# Fitting a two-helix minibinder to a DUF2007 protein

The target was a DUF2007 domain-containing protein from Ignavibacteriales. Its site was mostly helical, with a nonpolar patch bordered by acidic and polar side chains.

Target sequence: MPFCPNCTYEYKEGIKICPDCGTPLVKELIDHEWVVVYTSDQEYDVQMVKDALESTEIEATILSQKDSNFPVTGDLAVIKLLVKSEDAASALTFIKELNKTKPEEE

Starting binder, 84 residues: SNAAALEKLILIIILYAARIILRLMKKVQEKAKELAEKTGQYEKVKKIVKKILSYLRKIFRKILKVAKKLLKKVRKAEEEEAQQ

Predicted starting complex, target first:
Amino acid sequence: MPFCPNCTYEYKEGIKICPDCGTPLVKELIDHEWVVVYTSDQEYDVQMVKDALESTEIEATILSQKDSNFPVTGDLAVIKLLVKSEDAASALTFIKELNKTKPEEE
Amino acid sequence: SNAAALEKLILIIILYAARIILRLMKKVQEKAKELAEKTGQYEKVKKIVKKILSYLRKIFRKILKVAKKLLKKVRKAEEEEAQQ
């Protein structure tokens, strides 16, 4: 499934240019493999994990679906957080520590 | 090294801040769901929740902005130590 690296949306197969911004769509990341390290059905969760990872200088991208159909995966709408494969170990470690420290009420 | 210890401390502060803010956001959503169910005012409650979550994210991003600046300085110092 092609996606726009500028808009971070996935589009139907066959679309070559992002209809929103005009950037050529990328079929896959040949030079840098992007790996899913976090998912949530809540955008604020993914946004905060992205913000935290970027504050540690790990580049992260949110991939969400913006379509009434399931054009990318055929799954229910799931918000994904992707990092470059070389950062995946560090990102997963950070996220694992975040999950361990998930909150007690105080 | 001192730089490495300081980097770990900054990362712990980021984790702690993230944990607190996520806990608050989750609590806000839970209470909002209860309120919406009791009052039937789902759209009004939804708008209020969006504003509160946006505000919490702004607070978190301010904390992260400071932490990121410090982390960049510490990592630069680590690079300089490694080149000696």

All structures and binding outcomes here were computed, not measured. Target residues are labelled as such; all others belong to the binder.

At the start, binder helix 1 laid I14, L15, I21, L22 and M25 across target M48, A52, F94 and L98. Helix 2 ran from target Y44 past target D51 to target E57. Each new design was built on the best so far, the working design, and compared with it.

## The nonpolar patch

The first design combined R19Q, F60I and K68L, and came out far behind the start in the prediction. R19 had hydrogen-bonded to the target T101 backbone, F60 had covered target M48 and A52, and K68 had rested on target S55. No reliable pose emerged to show which change mattered.

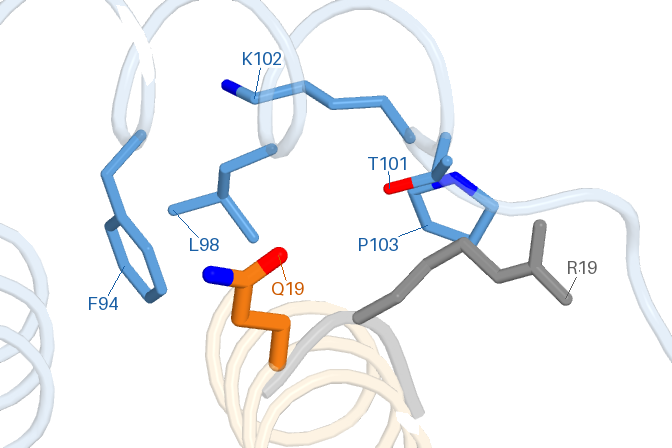
R19Q laid onto the earlier pose near target T101, K102 and P103, with the old side chain gray, the new orange and the target blue. Only one of the repeated predictions is pictured each time, with dashes for its possible hydrogen bonds; the text counts only contacts that most of the models share.

With I14N and L15F, the prediction put the binder behind the start. I14 had packed against target A52 and F94, and L15 against target F94, E97 and L98. The new pose was uncertain, but asparagine may have been too polar for this patch, or phenylalanine too bulky.

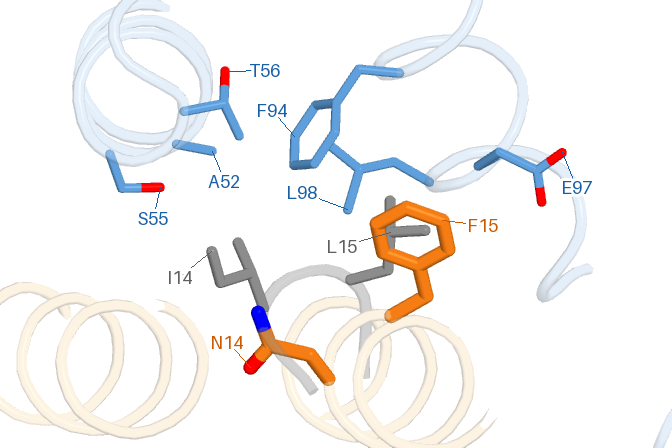
I14N and L15F beside target A52, F94, E97 and L98.

## Around target D45 and L98

I10T, K26R and A67F together came out ahead in the prediction. K26 had sat near the like charge of target K102, whereas R26 formed a salt bridge with target D45 and hydrogen bonds to target Y38 and N99. Arginine's broad guanidinium group can serve several partners at once. Neither T10 nor F67 made steady contact, so R26 was a plausible but unproven contributor. All three changes entered the working design.

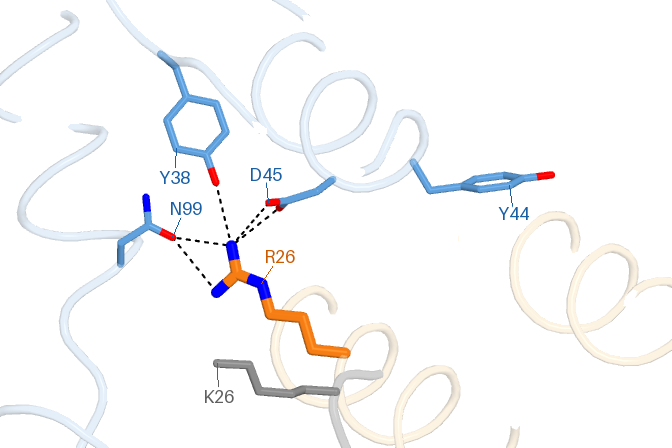
K26R among target Y38, D45 and N99.

A design carrying A18F, K46R and R57K fell behind in the prediction. F18 reached target L98, but position 46 lost its contact with target F70. K57 hydrogen-bonded to target Q47 while giving up arginine's packing on target M48 and salt bridge with target D51. No single cause could be separated out.

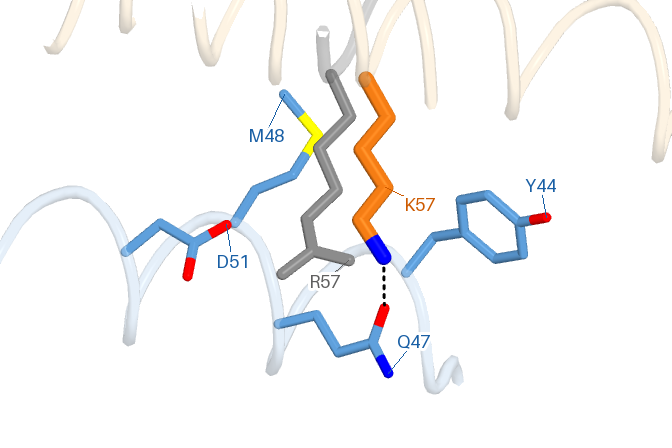
R57K near target Q47, M48 and D51.

Pairing A18M with S54N brought the binder out far ahead in the prediction. A18 had only grazed target A52 and L98; the longer, flexible methionine packed against the latter. N54 hydrogen-bonded to and rested on target Y44, where serine had made no steady contact. The pose shifted, bringing R19 onto target L98 and K100 and taking L11 and I14 off target T56. Both changes were carried forward, their shares unresolved.

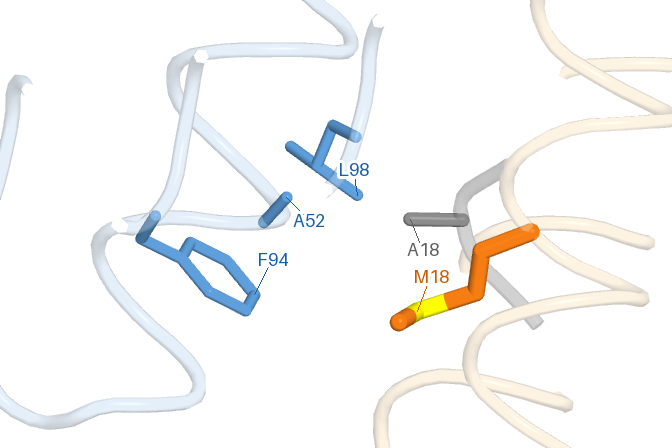
A18M beside target A52, F94 and L98.

## Helix 2 over target D51 and A52

V45K, L64F and K72M left the design far behind in the prediction, without a dependable pose. L64 had fitted against target D51, A52 and S55, and K72 had paired with target E57; V45 had no steady partner. A rigid ring at 64 might have crowded the opposing helix.

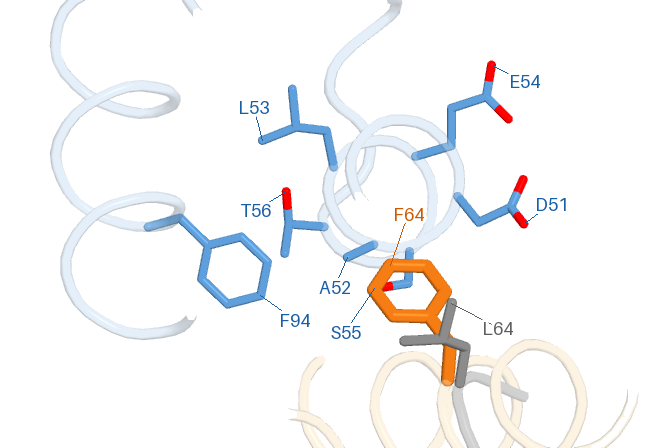
L64F laid onto the earlier pose near target D51, A52 and S55.

The combination of L15K, R26K and L64K also came out far behind in the prediction. In a shifted pose, K15 lay on target L98 and T101, K26 lost arginine's polar network, and K64 held target D51 but left target A52 and S55. Replacing two leucines with charges near the nonpolar patch was a possible cause.

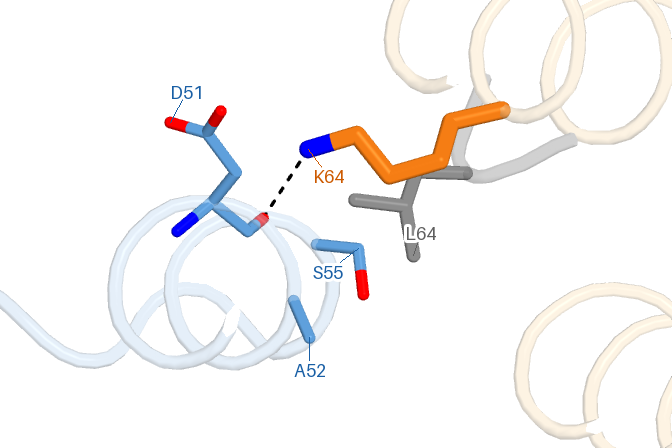
L64K with target D51, A52 and S55.

Next came Y16L, N54F and L64F, which the prediction placed far behind. Y16 had made no steady contact, and phenylalanine could not reproduce the N54 side chain's hydrogen bonding to target Y44. No pose was trustworthy. L64F had now appeared in two large setbacks, though never alone.

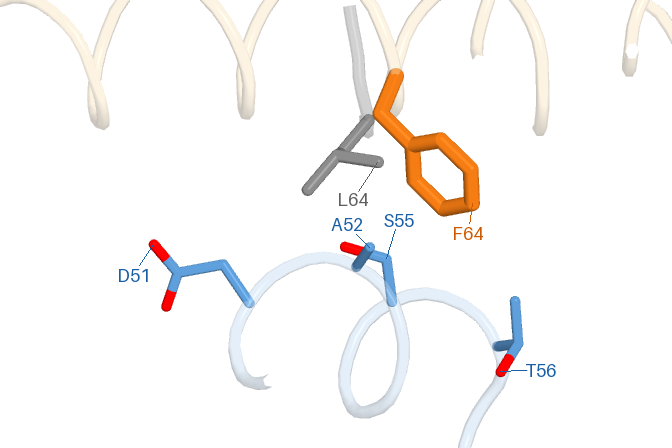
L64F beside target D51, A52, S55 and T56.

## The polar rim

I12M, Q29E and V45D came out behind in the prediction. Position 29 rested on target Q42 before and after, positions 12 and 45 had no steady partners, and Y16 gained contact with target K102. These contacts did not explain the result.

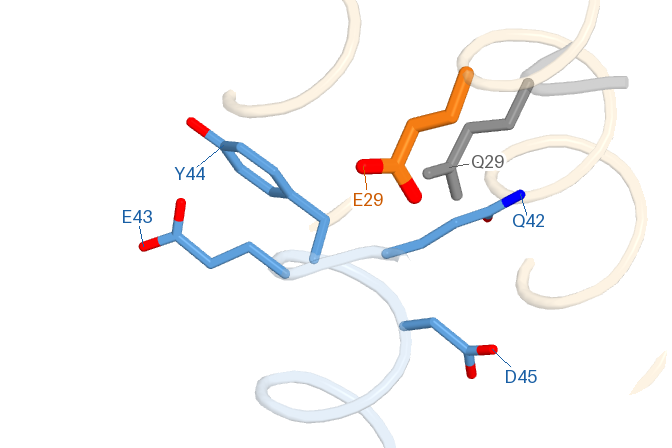
Q29E near target Q42, E43, Y44 and D45.

With V45W, R57Q and K72H, the prediction was about level, and the working design stayed. Q57 packed against target Y44 and M48 without the salt bridge to target D51. H72 replaced the salt bridge to target E57 with a hydrogen bond, and W45 found no partner. Neither ion pair seemed essential, perhaps because exposed charges are already well solvated.

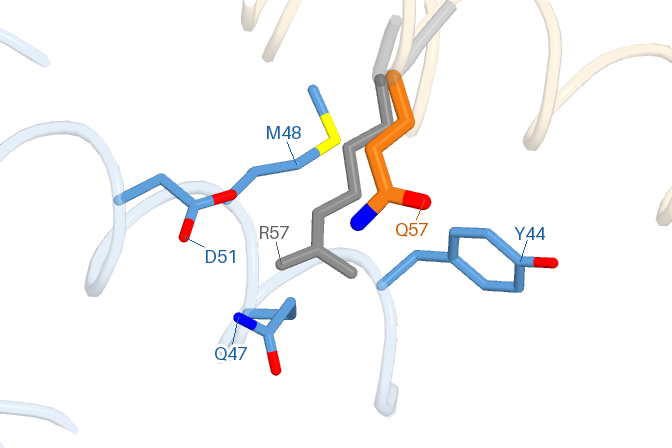
R57Q among target Y44, Q47, M48 and D51.

E30K and K50R made little predicted difference and were not kept. Position 30 lost a glancing contact with target Q42, while either side chain at 50 merely brushed target Y44, consistent with minor roles.

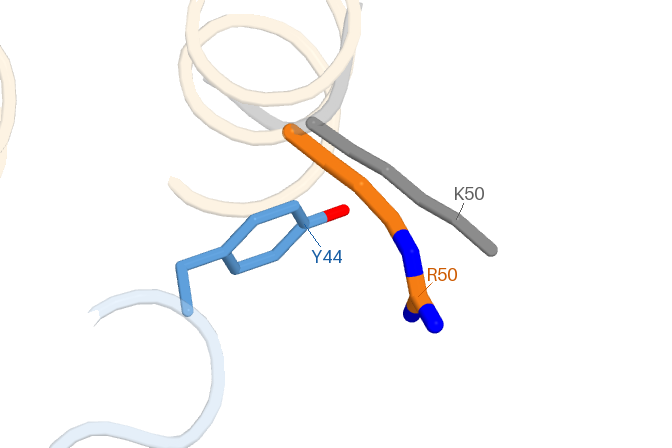
K50R beside target Y44.

A design with R23W, L35I and N54K drew roughly even in the prediction and was set aside. W23 lost the hydrogen bond to the target K100 backbone, K54 lost the one to target Y44, and position 35 remained without contacts. This hinted that the earlier gain owed more to M18 than to N54.

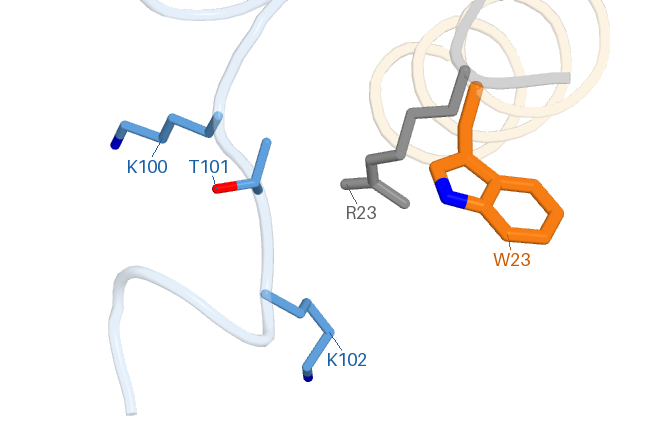
R23W near target K100, T101 and K102.

## Helix 1 between target M48 and L98

The prediction put I21E, L22F and N54G far behind. L22 had spanned target M48 and L98, with I21 at the edge of that contact. No reliable pose remained. A charge beside nonpolar surface, an oversized ring or a helix-weakening glycine could each have contributed.

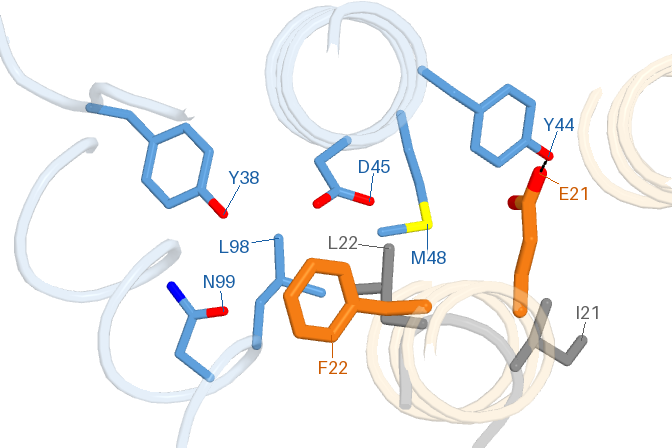
I21E and L22F near target D45, M48 and L98.

L15Q, Q29E and K50R likewise came out far behind in the prediction. L15 had only skimmed the patch, whereas Q15 hydrogen-bonded to target T101 and the target E97 backbone. The pose shifted, E29 moved from target Q42 to target Y44, and R19 lost target E97 and L98. The design containing L15K had lost those R19 contacts too, suggesting that polar residues at 15 encouraged a poorer alignment, although Q29E could have shared the blame.

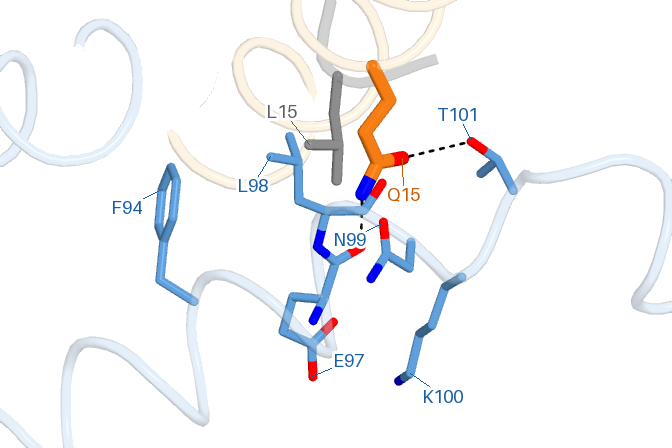
L15Q with target E97, L98 and T101.

Changing three positions with M18P, R19H and R75Y sent the design far behind in the prediction. P18 left target L98, H19 settled along target T101 to P103, and Y75 lost arginine's hydrogen bond to the target T56 backbone. L22 also left target L98 as the pose moved. Proline lacks a backbone amide hydrogen and may have distorted helix 1.

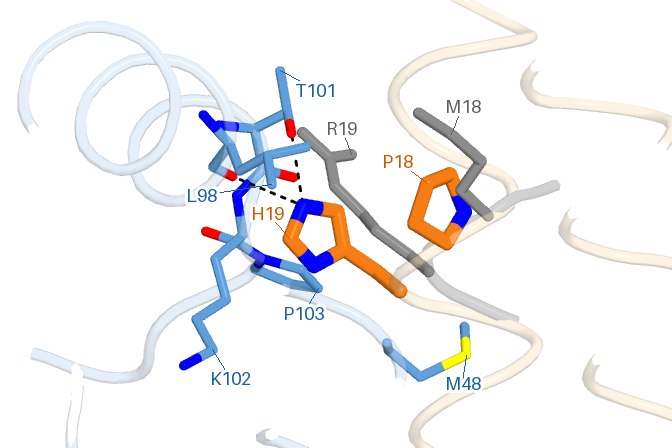
M18P and R19H near target M48, L98 and T101, with the old binder laid onto the new pose.

M18L with E79A came out about level in the prediction and was not adopted. Leucine touched target L98 more lightly than methionine had, and position 79 had no steady contact either way. Another medium-sized nonpolar side chain apparently served at 18.

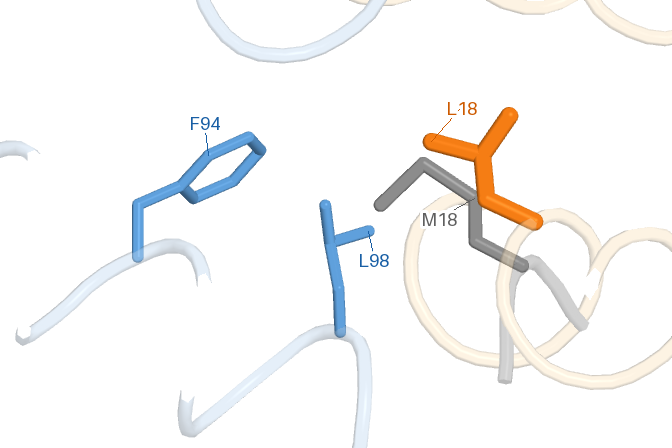
M18L beside target F94 and L98.

## The target helix from Y44 to D51

For Y16E, M25A and R26K, the prediction was essentially unchanged, so the working design stood. E16 made no steady contact, and A25 kept target M48 but lost target Y44 and D45. K26 still touched target D45 and hydrogen-bonded to target N99, without the salt bridge. Arginine therefore seemed replaceable here, pointing toward L15K or L64K in the earlier design that shared R26K.

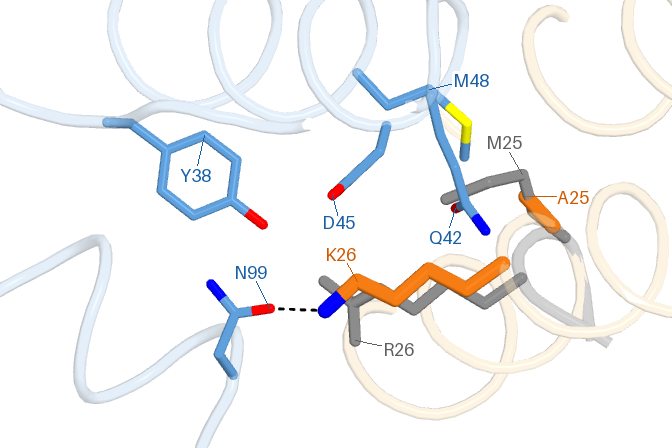
M25A and R26K near target D45, M48 and N99, with the old binder laid onto the new pose.

E37Q, L56F and R57E came out far behind in the prediction. The binder took a different pose, with no steady contact from Q37 or F56. Binder E57 lay on target Y44, having lost arginine's contacts with target Q47, M48 and D51. Since neutral glutamine had been tolerated, repulsion from target D51 was a likelier explanation than the missing salt bridge, though R57E was not tested alone.

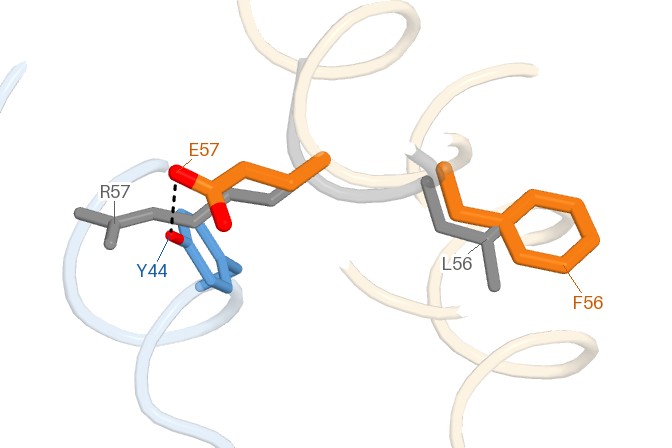
L56F and R57E near target Y44, with the old binder laid onto the new pose.

## The whole interface

The best design carried I10T, A18M, K26R, S54N and A67F. It came out far ahead of the start in the prediction, with a confidently modelled interface in which F67 rested on target F94.

Final sequence: SNAAALEKLTLIIILYAMRIILRLMRKVQEKAKELAEKTGQYEKVKKIVKKILNYLRKIFRKILKVFKKLLKKVRKAEEEEAQQ

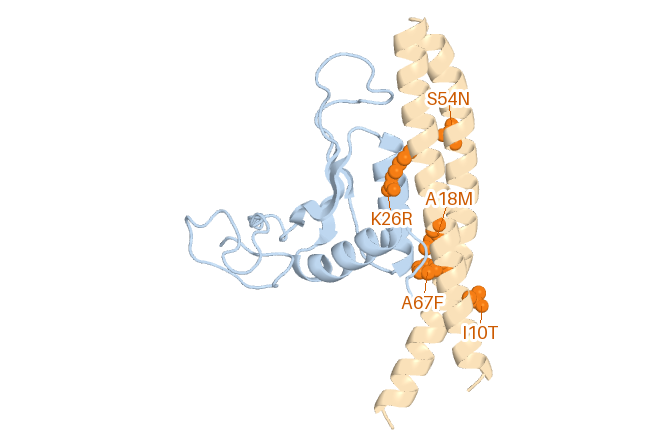
The final complex, with the target pale blue, the binder pale orange and side chains that differ from the start as orange spheres.

The predictions favored a nonpolar center: methionine or leucine at 18 toward target L98, L22 spanning target M48 and L98, F60 over target M48 and A52, and L64 against target A52 and S55. Around it, they favored R19 by target E97, a basic residue at 26 by target D45, and arginine or glutamine at 57. Polar contacts at 23, 54 and 72 appeared replaceable.

Because changes came in groups, the cautions remained inferences. The predictions disfavored designs with polar residues at 14, 15, 21 or 64, phenylalanine at 18, 22 or 64, proline within helix 1, or an acid at 57 facing target D51.